The target is a PIN domain-containing protein from Paraclostridium.

Target sequence: MQNLTFEALNSTDLLVGLKEKYETIIIKGVYCQEIYDLVKSQSTEHDLMGYALDTSILIYAILSLKDIFVSSDRKTEKDIEKKLKLYEVADVSKDNLILKLR

Starting antibody Fv, with VH and VL each numbered sequentially: VH: QVQLVQSGGEVKKPGASVKVSCKASGYGSHLRNVSWVRQAPGQGLEWMGWINDIFDATKYAQKVQGRVSMTIDTHTSTANMELRSLRSDDTAVYYCAKGDSLSLGSDYGSHMVVWGQGTTVTVSS VL: DVVMTQSPLSLPVTLGQPASISCRSSQSLLDKNGNSRLSWFQQRPGQSPRRLIYKGSNRASGVPDRFSGSGSGTDFTLKISRVEAEDVGVYYCMQDVQGTYTFGGGTKVEIK

The two are predicted to dock like this:
């Protein structure tokens, strides 16, 4: 059984993709646009120079946009962050955020 | 690995414009952030500006502000830098450079990791 | 505006001997995380620049361990423990702390 590509339209989907360690996770839809907007609002010129995306700001945005049905306790947030850190950012746009497992 | 291949050298007259292109190729060649650096003959490196295409943001060095435009075409993975109202002191080799991809497990940025081969622009009267 | 000052401008060295290049900034290069936002680049004759060191002291991938960076805040040093023939070229420091890049004036390393 291969976990190749998973599309996430919300944070609940994202958590499923992370828990199952999909090789590629594609964040799409309004969820992606909300992440994009939050990262943009949190980024200074220093954060925008030199590389495509500041990872700490991205992780902050993802954790801040959790669905009401995803636990917000500290243990769950640390678990999500730990799993996210297993991934690389392969591409970013307003429409898609593509994460690939390292 | 990613390579940046630039357009060929050009000879221009004062007052003209020049457009230098920079094409990314190879695996992981999504071109979302590019910096431009020039080097006049026998001189040091001079930063000209950067573009971040994800957030449609640019920053230009004061010396070229108002005369330079930078764009990225994501479909062709090609960055372009246009310098207008050329002067003889714009004679230089022009480089594009980009950072590396970021792991979410990393907390450091990688600036100007990959460089193009350079494009010689000669402005002569 | 951050001013980056390198010394010496020219550095003749003997093969196999150490070399040391200084870089000083007009203001602190520490970011909000305490990292020094200082890189070193090597430009061999006729080639594009190549990154050697980032964040003051971190060697880039593929860079020999004879290259080392040190310093913090405003004063930085690039050292080559044993100069080899392929180390001839011009070395530049660069800051990236305030949304712009600034290069030092360069140090030309030559074999005497």

All structures here are computer models, and every effect on binding is an estimate that has not been tested in the lab.

The first variant, VH Ile54→Leu + VL Val97→Trp, was predicted to improve binding and became the working design. In CDR-H2, isoleucine had rested against target Tyr36, Ala52 and Val92. Leucine traded Ala52 for Ser93 and kept the hydrogen bond from its backbone to Tyr36. In CDR-L3, the broad tryptophan ring lay against target His46, which valine had only grazed, although the backbone of VL Asp96 lost its hydrogen bond to that histidine. A closer fit at either site could explain the gain.

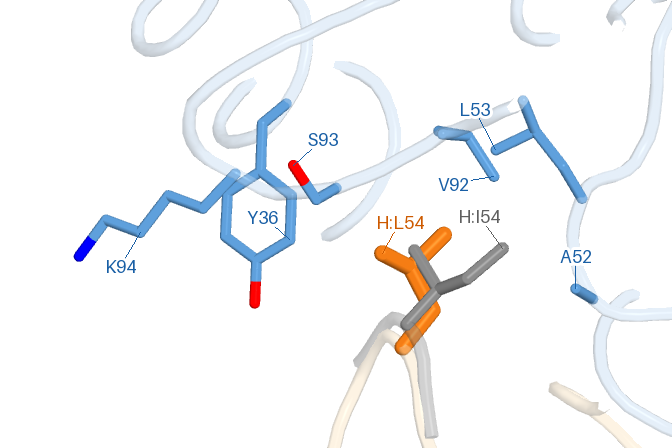
VH Ile54→Leu, with the old side chain in gray, the new one in orange, and target residues including Tyr36, Ala52, Val92 and Ser93 in blue. Throughout, dashed lines are the polar contacts of just the one model drawn; the text goes by what most predictions agree on, which may be fewer bonds.

VH Gly105→Arg was predicted to destabilize the complex severely. This CDR-H3 glycine had made only faint contact with target Lys85, Tyr87 and Arg102. Arginine pressed against Arg102, bringing two positive charges together, and VH His30 and Leu54 lost packing elsewhere. Charge repulsion was a likely cause.

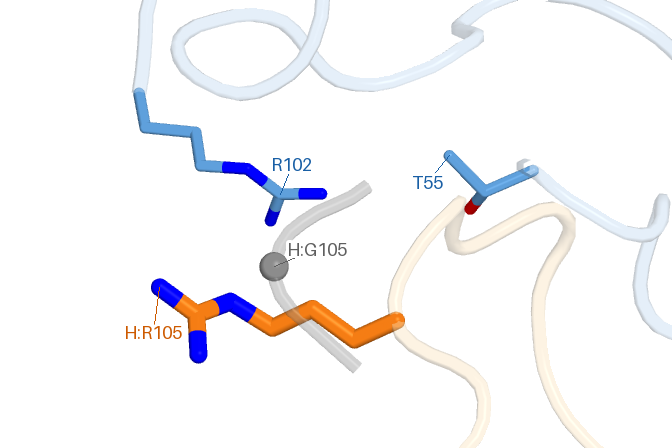
VH Gly105→Arg near target Thr55 and Arg102, with the earlier binder overlaid on the new pose.

With VH Asn52→Asp, the antibody was expected to be a much weaker binder. The asparagine had sat against target Leu48 and hydrogen-bonded to the backbone of Leu48 and Ala52. Aspartate has nearly the same shape, but its negatively charged side chain cannot donate hydrogen bonds to backbone carbonyls. That may have been the problem, though the variant could not be placed reliably on the target.

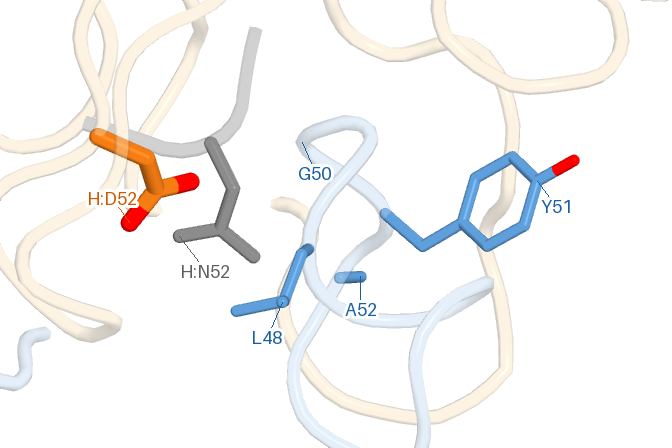
VH Asn52→Asp beside target Leu48, Gly50, Tyr51 and Ala52.

The pair VL Arg37→Ser + VL Gly99→Pro was predicted to be very harmful. The arginine, in CDR-L1, had no consistent contact with the target, and the glycine, in CDR-L3, only brushed target Glu45, His46 and Met49. Such sparse contacts did not explain the result, and the variant had no dependable model. Proline might have distorted its loop, or arginine might have had a supporting role within the antibody.

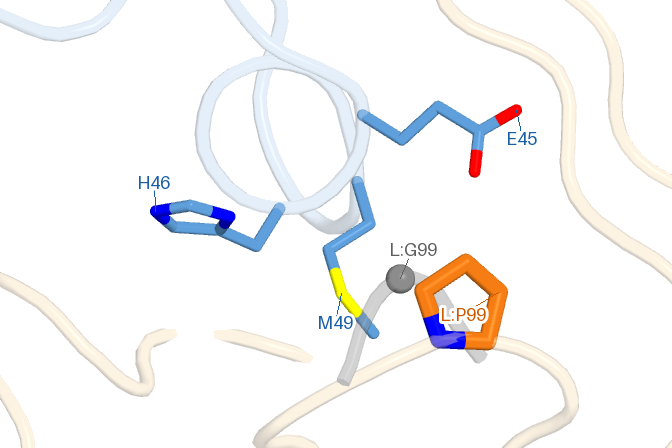
VL Gly99→Pro overlaid on the earlier design's pose, near target Glu45, His46 and Met49.

Next came VH Arg32→Asn + VH Leu54→Tyr, which was predicted to impair binding sharply. The CDR-H1 arginine had formed a salt bridge with target Asp91, hydrogen-bonded to the backbone of Val92 and leaned on Ala52. A short, neutral asparagine cannot replace that salt bridge, and tyrosine may have been too bulky for leucine's place among target Tyr36, Val92 and Ser93. The new binding geometry was uncertain, and either mutation could have been responsible.

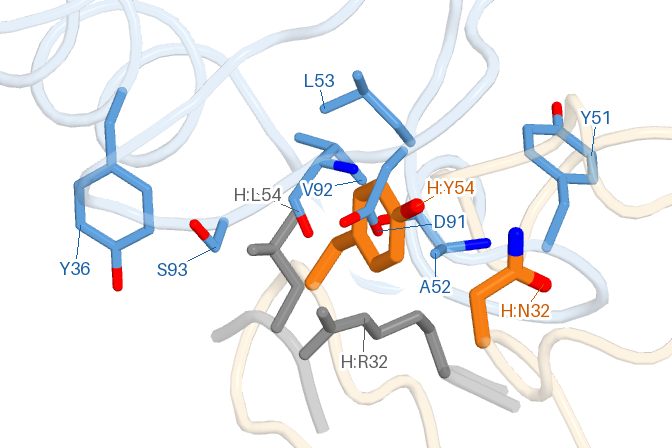
VH Arg32→Asn + VH Leu54→Tyr overlaid on the earlier design's pose, with target residues including Tyr36, Ala52, Asp91 and Val92.

VH Gly109→Asn was predicted to stabilize the complex, and it was carried forward in the working design. Where this CDR-H3 glycine had skimmed target Tyr51, asparagine made equally light contact with Asp47, Met49, Leu53 and Asp54. Elsewhere, VH Leu54 settled against target Ala52. The new side chain made no firm contact that would account for the gain, so the effect may have been indirect, perhaps from making the loop less flexible.

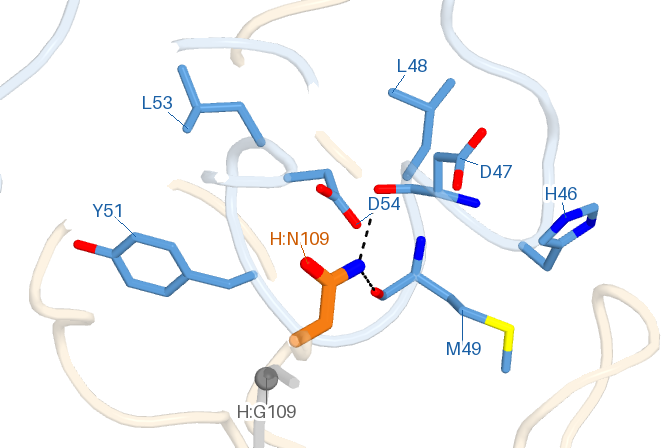
VH Gly109→Asn among target residues including Asp47, Met49, Tyr51, Leu53 and Asp54.

The variant carrying VH Gly99→Lys was expected to be a far weaker binder. Glycine had formed a main-chain hydrogen bond with target Gly50. Lysine lay against target Tyr51, but that bond disappeared, as did the salt bridge from VH Arg32 to target Asp91 and some packing by VH Leu54 and Leu102. The two backbones probably needed to approach more closely than a long side chain allowed.

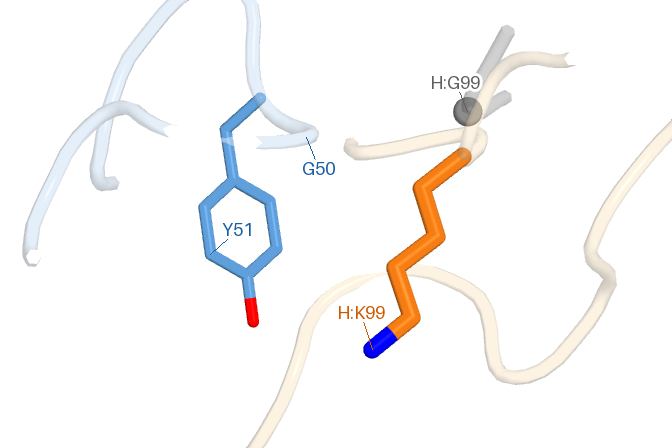
VH Gly99→Lys next to target Gly50 and Tyr51.

VH Ser103→Thr was predicted to be harmless but no real help, so serine stayed. Both side chains rested against target Arg102. Threonine keeps the hydroxyl and adds a methyl group, which apparently fitted without finding a new partner.

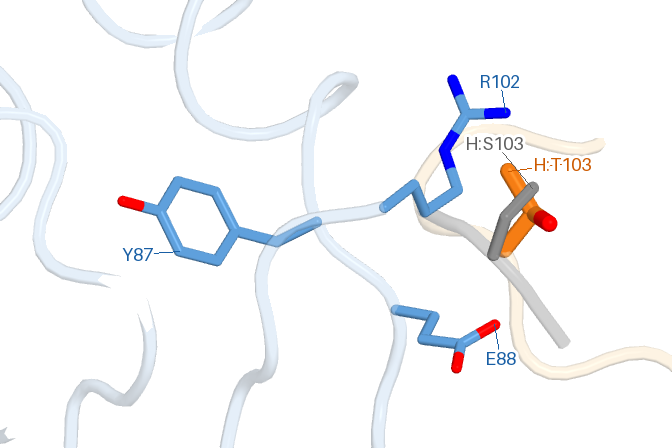
VH Ser103→Thr with target Tyr87, Glu88 and Arg102.

Nearby, VH Ser101→Thr was predicted to leave binding about the same. Serine had made glancing contact with target Tyr51 and Val89, whereas threonine packed against Glu88. The added contact seemed to be worth little, and the working design was unchanged.

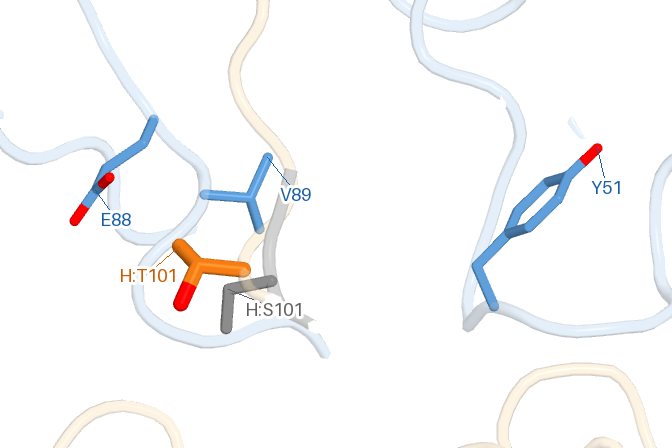
VH Ser101→Thr with target Tyr51, Glu88 and Val89.

Back in CDR-H2, VH Phe55→Ile was predicted to destabilize the complex greatly. The phenyl ring had nestled among target Tyr36, Val39, Lys40 and Leu48. Isoleucine is also hydrophobic, but it is shorter and branched, and it probably could not cover this patch as a flat ring did. The model was too uncertain to show its contacts.

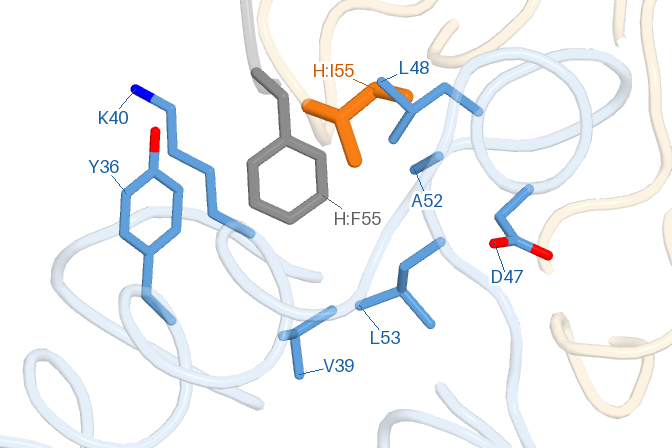
VH Phe55→Ile overlaid on the earlier design's pose, among target residues including Tyr36, Val39, Lys40 and Leu48.

VH Lys59→His was predicted to impair binding substantially. Lysine had lain along target Glu45 and formed a salt bridge with it. Histidine still touched the glutamate and hydrogen-bonded to it, but it is mostly uncharged at neutral pH. VH His30 and Leu54 also lost packing. A hydrogen bond appeared to be a poor substitute for the charge pair.

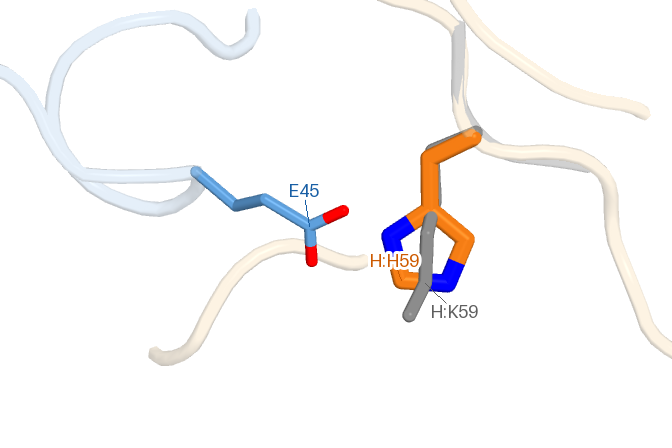
VH Lys59→His facing target Glu45.

Combining VH Trp50→Ile + VL Gly99→Thr gave what was expected to be a much weaker binder. The tryptophan had spanned target Glu45, Leu48 and Met49, a surface that isoleucine is probably too small to cover. Threonine added bulk where glycine had scarcely met target Glu45, His46 and Met49. No trustworthy arrangement of the complex emerged, and the two effects could not be separated.

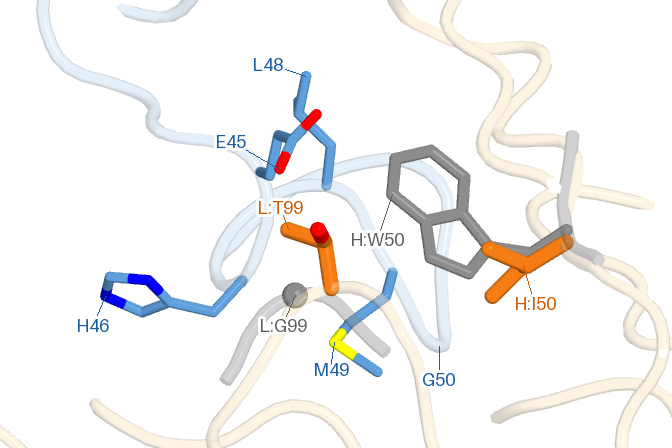
VH Trp50→Ile + VL Gly99→Thr overlaid on the earlier design's pose, near target Glu45, His46, Leu48, Met49 and Gly50.

VL Trp97→Ile was predicted to be roughly neutral, and the working design kept its tryptophan. The ring's packing against target His46 gave way to hydrogen bonds between that histidine and the backbones of VL Ile97 and Asp96. The two ways of engaging it seemed about equally good, suggesting that a large aromatic side chain was optional here.

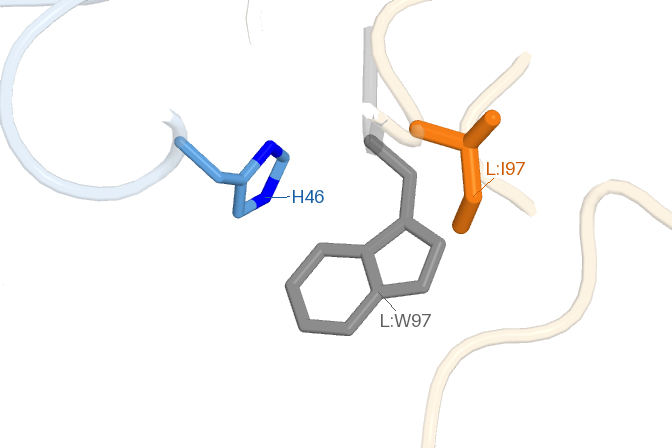
VL Trp97→Ile beside target His46.

In CDR-H3, VH Leu104→Gln was predicted to be highly harmful. Leucine had filled a largely hydrophobic pocket lined by target Thr55, Leu58, Ile59, Leu84, Tyr87, Val89 and Leu99, while forming a main-chain hydrogen bond with Tyr87. Glutamine gave up all of this and lay against target Glu88 instead. The antibody shifted, and VH His30 and Leu54 lost contacts. Burying a polar amide among those nonpolar side chains was probably too costly.

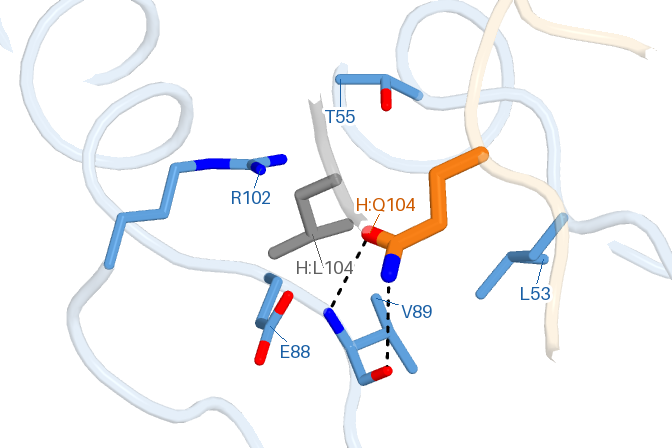
VH Leu104→Gln with target Leu53, Thr55, Glu88, Val89 and Arg102, showing the earlier binder overlaid on the new pose.

VH Tyr27→Arg + VL Gly99→Thr was predicted to destabilize the complex strongly. The tyrosine had only just reached target Lys100, and arginine found no lasting partner. Threonine made more contact than glycine had, packing against target Glu45 and His46 and hydrogen-bonding to Glu45, while VL Asp96 regained its backbone bond to target His46. However, VH Asn52 lost its hydrogen bond to the backbone of target Ala52, and VH Leu54 lost its packing against target Ala52 and Ser93. Those losses may have outweighed the gains, though neither mutation could be singled out.

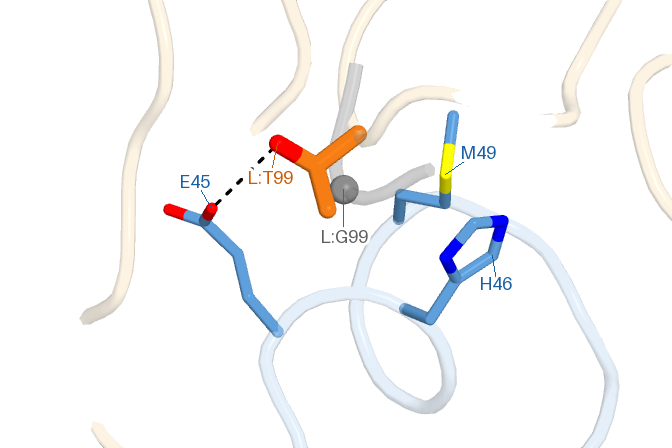
VL Gly99→Thr near target Glu45, His46 and Met49.

With VH Phe55→Trp + VH His111→Arg, the design was expected to be a far weaker binder. Tryptophan kept phenylalanine's partners, reached target Leu53 and Val92, and hydrogen-bonded through its backbone to Lys40. Arginine kept histidine's packing against target Met49 and Gly50 and added a bond to the backbone of His46. But the antibody moved on the target. Although further contacts formed, VH His30 and Arg32 lost packing, and VH Asn33 switched its hydrogen bond from the backbone of target Leu48 to that of Met49. One or both larger side chains may have pushed the interface out of register.

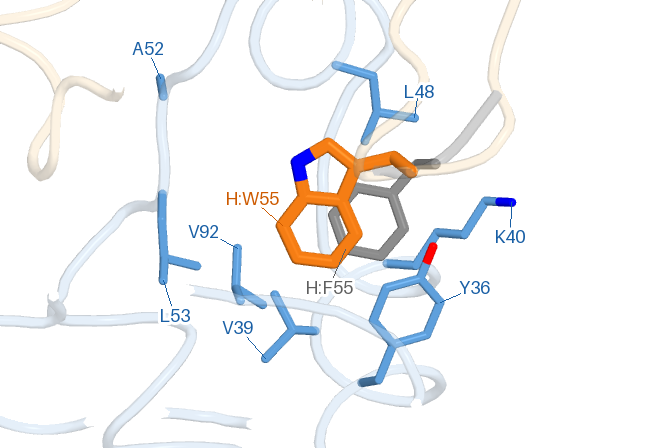
VH Phe55→Trp among target residues including Tyr36, Val39, Lys40, Leu48, Leu53 and Val92.

VH Phe55→Tyr was predicted to impair binding severely. Tyrosine adds only a hydroxyl to the ring that had fitted against target Tyr36, Val39, Lys40 and Leu48, yet the variant had no reliably modeled binding position. The site may have lacked either room for that group or a hydrogen-bonding partner for it.

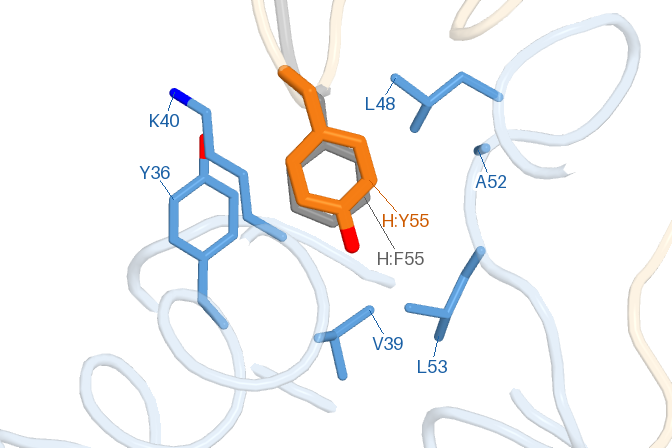
VH Phe55→Tyr overlaid on the earlier design's pose, among target residues including Tyr36, Val39, Lys40 and Leu48.

The best design overall carried VH Ile54→Leu + VH Gly109→Asn + VL Val97→Trp, and it was expected to be a much stronger binder than the starting antibody. Its interface was modeled with confidence.

Final design: VH: QVQLVQSGGEVKKPGASVKVSCKASGYGSHLRNVSWVRQAPGQGLEWMGWINDLFDATKYAQKVQGRVSMTIDTHTSTANMELRSLRSDDTAVYYCAKGDSLSLGSDYNSHMVVWGQGTTVTVSS VL: DVVMTQSPLSLPVTLGQPASISCRSSQSLLDKNGNSRLSWFQQRPGQSPRRLIYKGSNRASGVPDRFSGSGSGTDFTLKISRVEAEDVGVYYCMQDWQGTYTFGGGTKVEIK

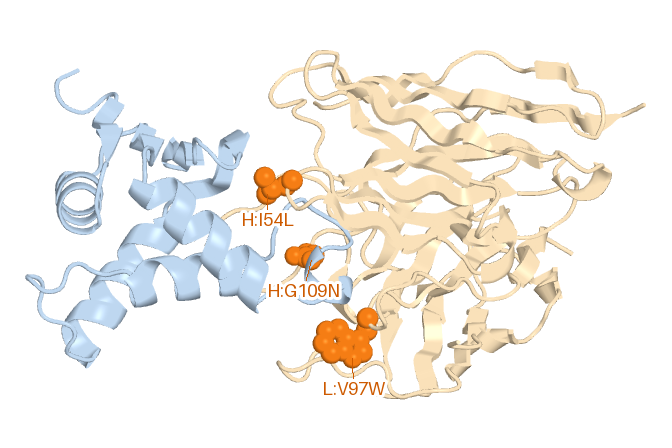
The whole final complex, with the target in pale blue, the antibody in pale orange, and side chains that differ from the start as orange spheres.

For this target, the predictions favored closely fitted hydrophobic side chains on the heavy chain. VH Leu104 occupied the pocket around target Leu58, Leu84 and Val89, where polar glutamine was a poor match. The patch around target Tyr36 and Leu48 preferred VH Phe55 to both isoleucine and tyrosine. VH Trp50 covered target Glu45, Leu48 and Met49, although it was never changed alone.

Around those anchors, the models favored positive charges opposite the target's acidic residues: VH Lys59 for Glu45 and, on less direct evidence, VH Arg32 for Asp91. The target backbone from Leu48 to Ala52 was best served by a hydrogen-bond donor, VH Asn52, and by the close approach of VH Gly99. Predicted gains came from asparagine at VH 109 and from leucine at VH 54 paired with tryptophan at VL 97, where isoleucine did about as well. Either serine or threonine suited VH 101 and 103.

The predictions argued against a positive charge at VH 105 beside target Arg102, a negative one at VH 52, and a long side chain at VH 99. They also suggested caution in replacing VL Gly99, since every variant that did so fared badly, though always with a second mutation present. Extra contacts at one site were no guarantee of better predicted binding, particularly when established heavy-chain contacts were lost along the way.